The starting design is a helical minibinder of 92 residues, set against a YbaB/EbfC family nucleoid-associated protein from Clostridia.

Target: MSIPETQSMAQVFINKLLKKLDKQLEGKQVEGSSGNGAVRIVISGQFRVLGVKISPRLGRDNEQLERLVAAAVDDALLKGNELLRSEAQKLLGS

Starting design: SAAEAAAFFEAVFDEVESRVAGSSDPREQIRLYQIFLVYFALAIRRAASSSSSDDDDSSSLVASLLRIYRRLEERKMRLKRSLARSDFDRRQ

Backbone model:
Amino acid sequence: MSIPETQSMAQVFINKLLKKLDKQLEGKQVEGSSGNGAVRIVISGQFRVLGVKISPRLGRDNEQLERLVAAAVDDALLKGNELLRSEAQKLLGS
Amino acid sequence: SAAEAAAFFEAVFDEVESRVAGSSDPREQIRLYQIFLVYFALAIRRAASSSSSDDDDSSSLVASLLRIYRRLEERKMRLKRSLARSDFDRRQ
């Protein structure tokens, strides 16, 4: 098998894999949170922010709010990465 | 054959690098590396599991896959350092 044929096969494989993974992630989301749920951030499997909820019980301390939002974002990104890894393993590991 | 499998895995690695190079979106670049690190890790497991003996063909394929995996991991780490440096030059 020639180098151009092998490259073409690899391109087809990668396109099919990425398309299947995108379909697997479609409609999936994760929720990052902080402050025992006081700040919740939902992101899609494509890492787009779908929503932010801030509890009315949270006081008006701006420094606390900023820290909790940063923590919720970090948690959401961690869970989003876990989702991506898990879905790739399901698709490739079976 | 092991030689054909190794050539295919090299072609996959080359195409991933080509797509990362053609992208200007760091999220897309990191995503590609993460997906294909999973791919090559599973390929290594399968190649190592198929080796029921000291078969030279299977050992050569595992070695090739490990080299590819380490190379891909290094590229991801280099990308992450590049992104951190870009962010760093904005500090107060």
């Amino acid at each position: 098998m020639s180098i151009p044929e092998t490259q073409s096969m690899a391109q087809v494989f990668i396109n099919k894999l990425l398309k299947k993974l995108d379909k697997q992630l479609e409609g999936k989301q994760v929720e990052g949170s902080s402050g025992n749920g006081a700040v919740r951030i939902v992101i899609s499997g494509q890492f787009r922010v779908l929503g932010v909820k801030i509890s009315p019980r949270l006081g008006r301390d701006n420094e606390q709010l900023e820290r909790l939002v940063a923590a919720a974002v970090d948690d959401a990104l961690l869970k989003g990465n876990e989702l991506l890894r898990s879905e790739a393993q399901k698709l490739l590991g079976s | 054959s092991a030689a054909e499998a190794a050539a295919f895995f090299e072609a996959v690695f080359d195409e991933v690098e080509s797509r990362v190079a053609g992208s200007s979106d760091p999220r897309e670049q990191i995503r590609l590396y993460q997906i294909f690190l999973v791919y090559f890790a599973l390929a290594i497991r399968r190649a190592a599991s198929s080796s029921s003996s000291d078969d030279d063909d299977s050992s050569s394929l595992v070695a090739s896959l490990l080299r590819i995996y380490r190379r891909l991991e290094e590229r991801k780490m280099r990308l992450k350092r590049s992104l951190a440096r870009s962010d760093f030059d904005r500090r107060q």

The binder rests on the target through two helices. From helix 1, F8, A11, V12, E15 and R19 meet the target between T6 and N15. From helix 2, L32, I35, F36, V38, Y39 and L42 cover a largely hydrophobic surface that includes target F13, L17, L18, L21, L84 and L92, while R31 forms a salt bridge with target D22.

All structures and binding outcomes here are computed, and none has been checked by experiment. Each design is compared with the template, the best design up to that point. Replacements always refer to binder residues.

## Design 1: Y at 27, L at 35

In the R27Y/I35L variant, the predicted interaction with the target is strengthened. Y27 lies against target F47, which arginine only grazed. L35 keeps target L21 and gives up L84, but reaches L17, L18, A88 and L92. Both replacements plausibly improve the hydrophobic fit, although their shares cannot be separated. This design becomes the template.

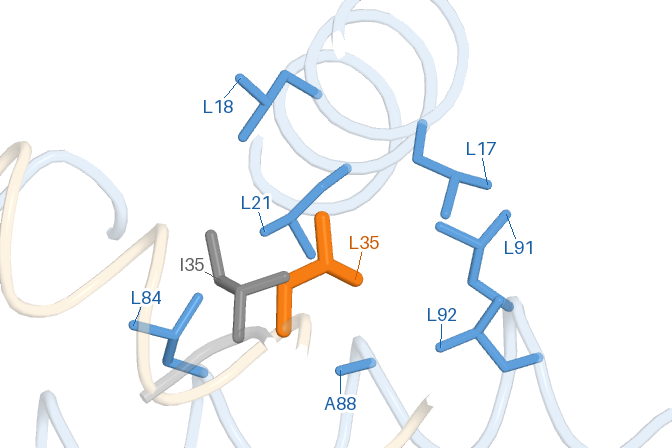
I35L beside target L17, L18, L21, L84, A88 and L92, with the old side chain gray, the new one orange and target residues blue. These views use one predicted model apiece and draw its polar contacts as dashes; a bond that most other predictions lack is treated as absent in the text.

## Design 2: H at 34, F at 39

The predicted effect of Q34H/Y39F on binding is strongly unfavorable. Q34 touched target N81, L84 and R85, whereas H34 retains only L84. F39 meets target F13 as tyrosine did, but lacks its hydroxyl. Either change could be responsible, and the template stands.

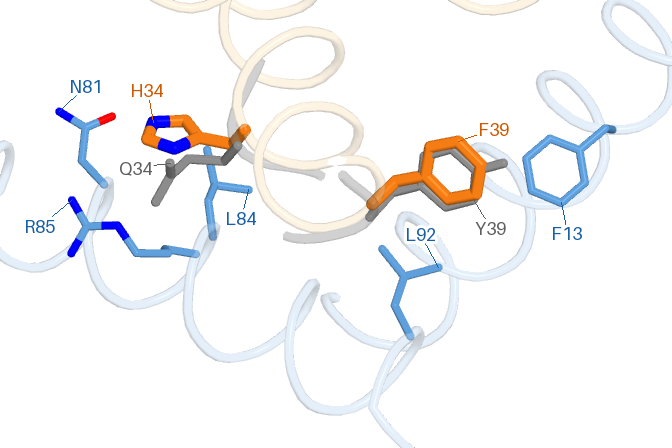
Q34H and Y39F with target F13, N81, L84, R85 and L92.

## Design 3: R at 15, A at 34, M at 91

The complex bearing E15R/Q34A/R91M is likely far looser than the template's. The model cannot place this binder reliably, so its new contacts are unknown. The replacements reverse the charge of a hydrogen-bond partner of target Q11, shorten a side chain that reached target L84 and R85, and alter a loop residue outside the interface. None is kept.

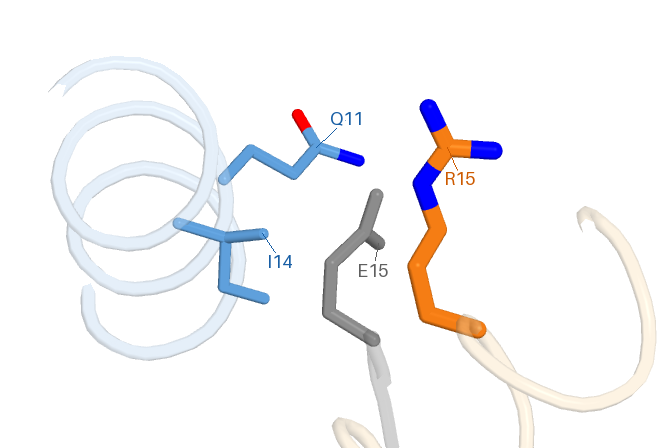
E15R with target Q11 and I14.

## Design 4: Y at 11, L at 76

With A11Y/K76L, the modelled interaction is greatly weakened. Y11 still meets target T6, and position 76 stays at the fringe of target N81. However, binder F8 loses target F13, V12 loses target A10, and E15 loses its hydrogen bond. The bulky ring may unseat helix 1. The template is unchanged.

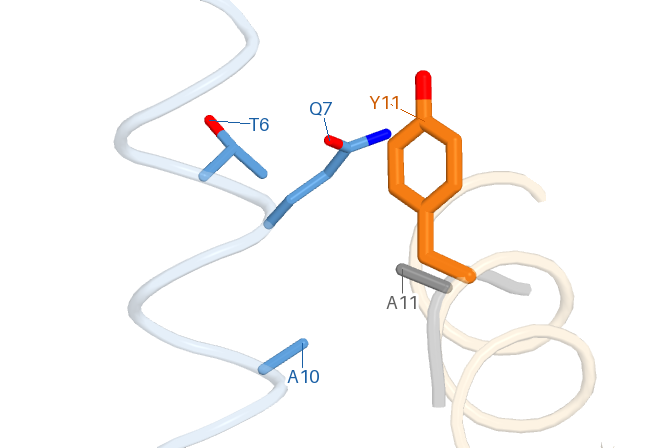
A11Y with target T6, Q7 and A10.

## Design 5: R at 7, S at 42

A7R/L42S has essentially no predicted effect on binding. R7 only brushes target M1 and T6, and S42 gives up most of leucine's contact with target L92. That contact may matter little, and neither replacement is adopted.

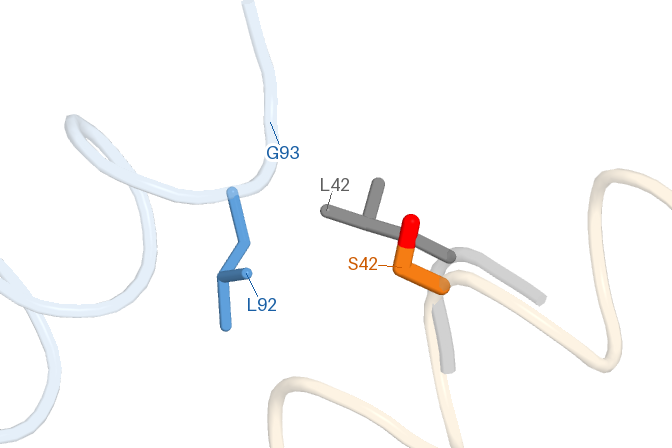
L42S with target L92 and G93.

## Design 6: K at 31, L at 80

The complex bearing R31K/K80L is likely tighter than the template's. K31 preserves the salt bridge to target D22 and lies against target L21 instead of L84. Lysine's hydrocarbon stem may suit this spot, where a charge borders a hydrophobic patch. L80, like the lysine before it, hardly reaches target N81. The pair is carried forward, with neither isolated as the cause.

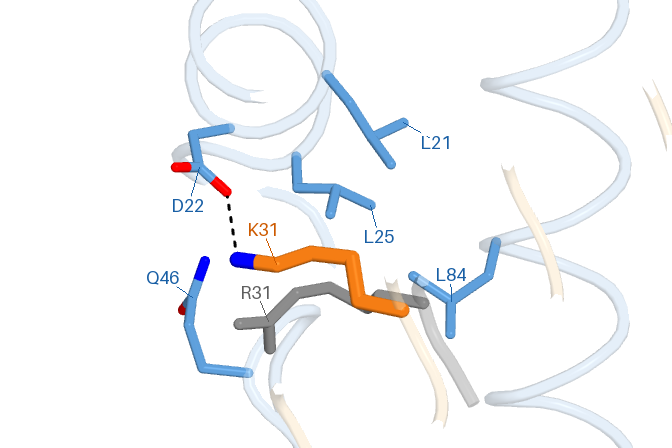
R31K with target L21, D22, L25, Q46 and L84.

## Design 7: Q at 15, G at 36

In the E15Q/F36G variant, the predicted interaction is weakened. Q15 gains a hydrogen bond to target Q7 but leaves I14. Glycine forfeits the phenylalanine's contacts with target I14 and L17, and binder L35 loses target A88 and L92. Removing a large nonpolar side chain, and placing flexible glycine in a helix, probably outweighs the polar gains. The template stays.

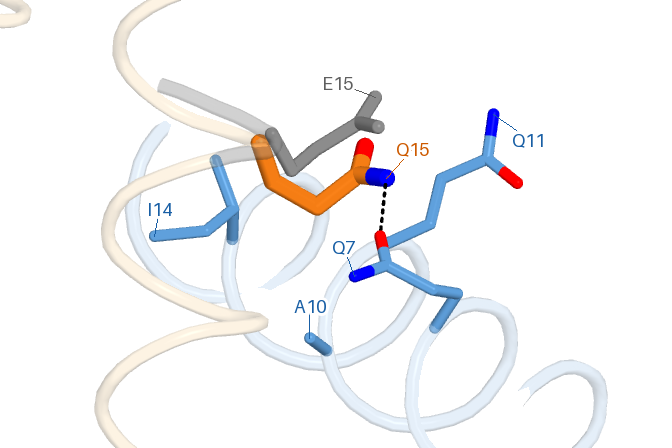
E15Q with target Q7, A10, Q11 and I14.

## Design 8: Y at 15, K at 80

The computed effect of E15Y/L80K on binding is strongly unfavorable. Y15 meets target Q11 and I14 as glutamate did, K80 loses a marginal contact with target N81, and binder R19 loses target I14. These small changes do not explain so large a decline. Both replacements are dropped.

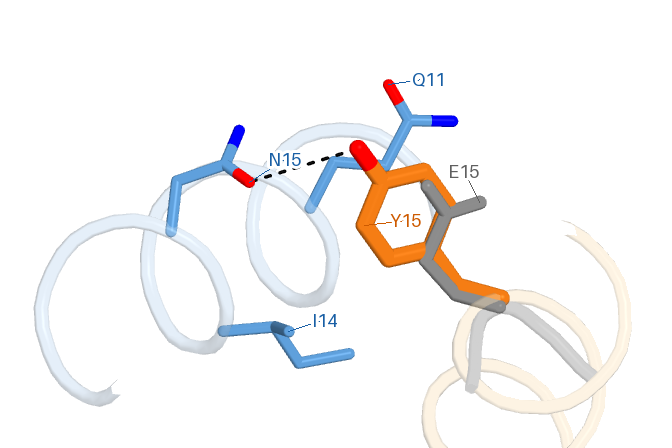
E15Y with target Q11, I14 and N15.

## Design 9: I at 12, M at 35, I at 80

The complex bearing V12I/L35M/L80I is likely looser than the template's. I12 adds target F13, M35 trades target L18 for L91, and I80 settles against target N81. Additional contacts evidently need not mean a better fit, and the contacts do not identify the culprit. The template is retained.

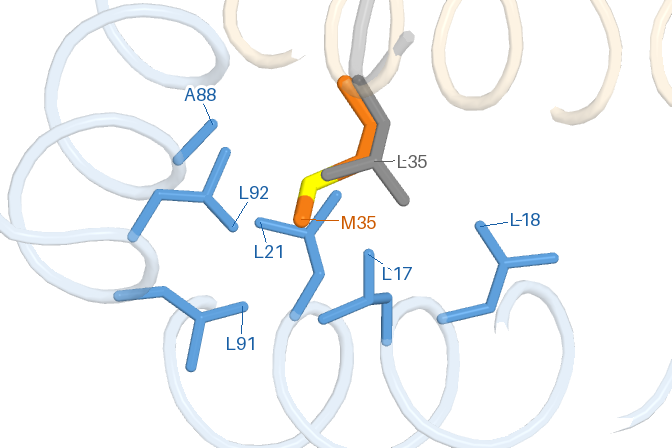
L35M with target L17, L18, L21, A88, L91 and L92.

## Design 10: H at 11, W at 32, P at 36

With A11H/L32W/F36P, the predicted interaction is greatly weakened, and no dependable binding arrangement emerges. Proline removes the ring that covered target I14 and L17 and may distort helix 2. Histidine and tryptophan add bulk where smaller residues met target T6 and L18. Any of these could contribute, and none is kept.

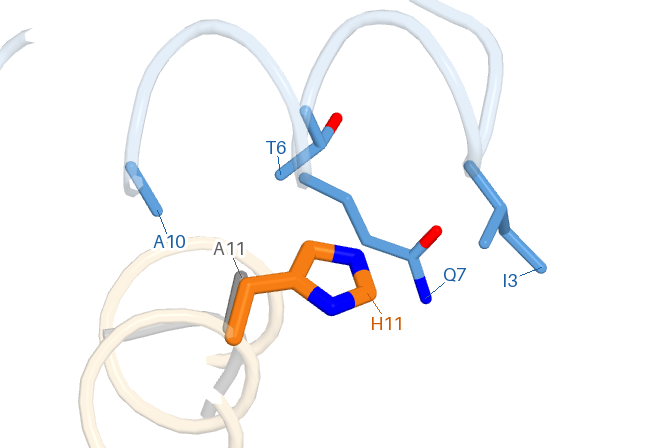
A11H, laid onto the template's pose, with target I3, T6, Q7 and A10.

## Design 11: I at 8, I at 19

The predicted effect of F8I/R19I is strongly unfavorable. F8 spanned target T6, M9, A10 and F13, while R19 lay along target I14 and hydrogen-bonded to N15. Neither isoleucine holds a stable contact. The binder shifts, and its A11 and V12 also lose their partners, suggesting that one or both original residues anchor helix 1. The template stands.

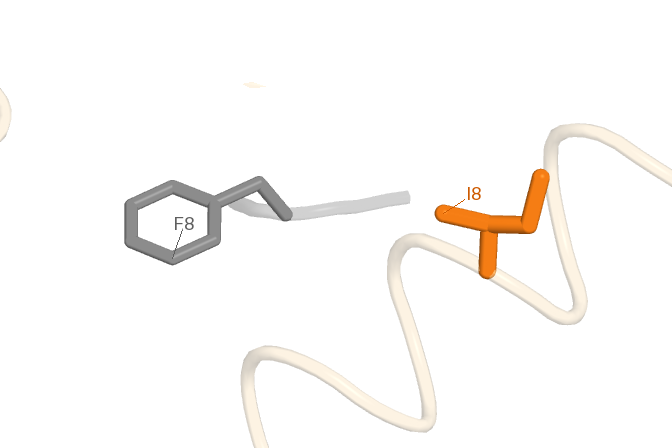
F8I, with the old binder laid onto the new pose and no target residue near enough to draw.

## Design 12: H at 34, L at 76

The complex bearing Q34H/K76L is likely about as tight as the template's. H34 keeps target L84 and R85 and adds a hydrogen bond to N81, while L76 stays clear of the target. Both are tolerated here, which casts suspicion on Y39F in design 2 and A11Y in design 4, although the template has since changed. Neither is adopted from this design.

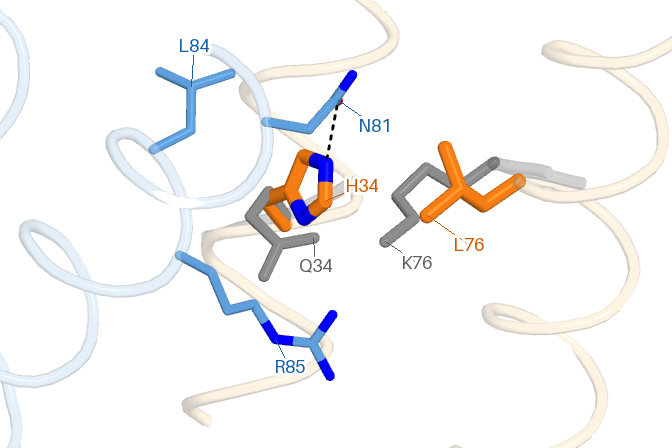
Q34H and K76L with target N81, L84 and R85.

## Design 13: M at 7, H at 34, A at 38

In the A7M/Q34H/V38A variant, the modelled interaction is strengthened. H34 again hydrogen-bonds to target N81. A38 keeps valine's contacts with target A88, Q89 and L92, and M7 only skims target M1, I3 and T6. The smaller alanine may let helix 2 seat better, as binder Y27 now reaches target L84, but no replacement can be credited alone. This becomes the template.

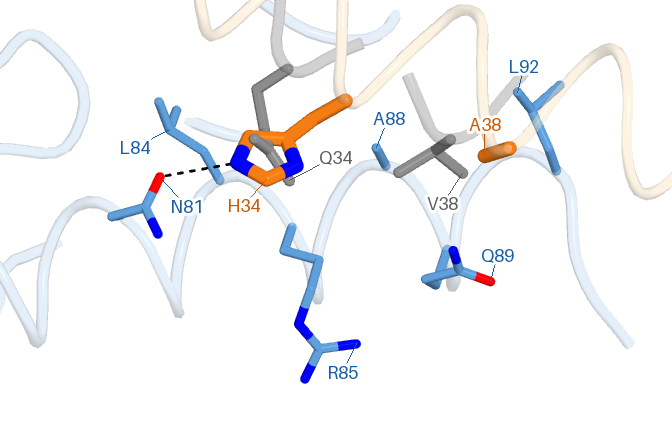
Q34H and V38A with target N81, L84, R85, A88, Q89 and L92.

## Design 14: Y at 28, Q at 59, R at 87

The computed effect of E28Y/S59Q/D87R on binding is negligible. Y28 just brushes target L18, and positions 59 and 87 remain out of contact, so the interface has little reason to respond. The template is unchanged.

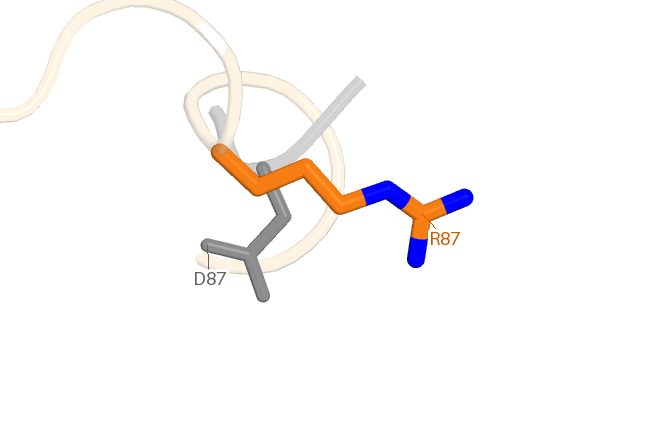
D87R, with no target residue near enough to draw.

## Design 15: M at 27, I at 32

The complex bearing Y27M/L32I is likely looser than the template's. Y27 hydrogen-bonded to the backbone of target G45 and lay against G45, Q46, F47 and L84, whereas methionine keeps only F47. I32 still meets target L18. Loss of the ring and its hydroxyl is the likelier cause, and the template stays.

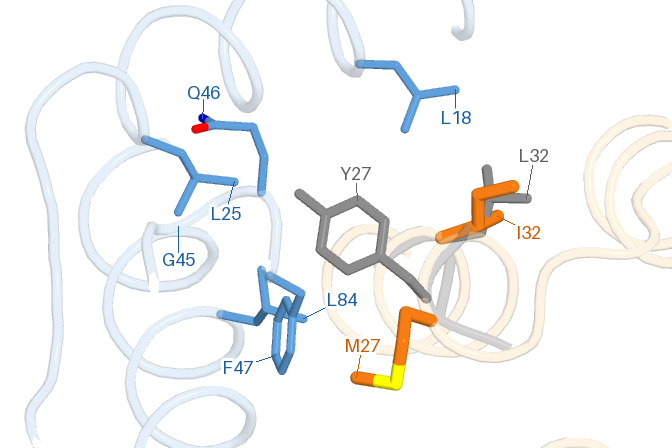
Y27M and L32I with target L18, L25, G45, Q46, F47 and L84.

## Design 16: S at 42, R at 87

With L42S/D87R, the predicted interaction is preserved. S42 exchanges leucine's nonpolar contact with target L92 for a hydrogen bond to its backbone, and R87 remains out of contact. As in design 5, position 42 appears permissive. Neither replacement is carried forward.

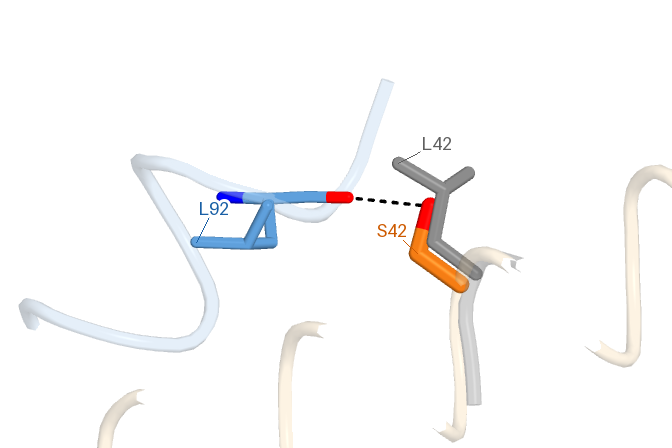
L42S with target L92.

## Design 17: Y at 9, D at 15

F9Y/E15D has no appreciable predicted effect on binding. Position 9 makes no lasting contact with either ring. D15 keeps the negative charge, touches target I14 and hydrogen-bonds to target Q11, so the shorter acid seems an adequate substitute. The template stands.

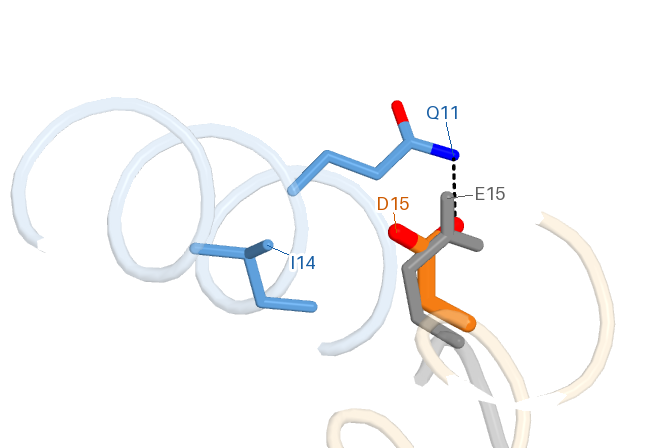
E15D with target Q11 and I14.

## What the target favors

The best design overall is design 13, which carries A7M/R27Y/R31K/Q34H/I35L/V38A/K80L and is predicted to bind far better than the starting design.

Final design: SAAEAAMFFEAVFDEVESRVAGSSDPYEQIKLYHLFLAYFALAIRRAASSSSSDDDDSSSLVASLLRIYRRLEERKMRLLRSLARSDFDRRQ

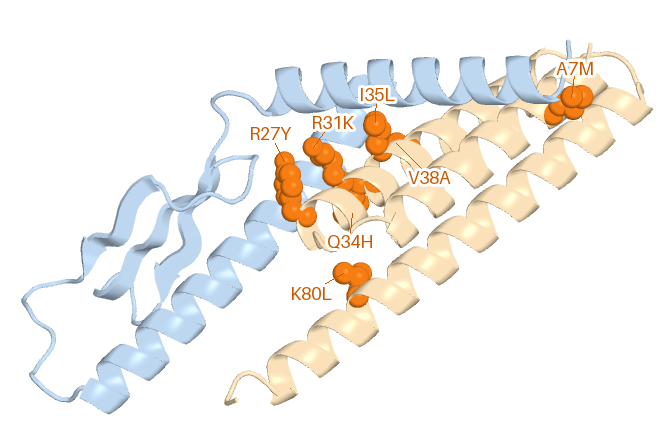
The final complex, with the target pale blue, the binder pale orange and side chains that differ from the start as orange spheres.

The predictions favor a hydrophobic center on the binder: F8 over target M9, A10 and F13, V12 and F36 against target I14, and L32 and L35 against target L18, with L35 also reaching L17 and L21. Small residues suit positions 11 and 38, facing target T6 and A88 respectively.

Around this center, they favor side chains that combine nonpolar surface with a polar group. These are Y27 at the target's G45–F47 loop, K31 at target D22, H34 at target N81, R19 at target N15, Y39 at target F13, and an acid at 15 near target Q11. Position 42 accepts leucine or serine.

The predictions argue against bulk at 11, glycine or proline at 36, and giving up the acid at 15 or the native rings at 8 and 39 or the tyrosine at 27. Because every replacement came with others, these preferences remain inferences from combinations.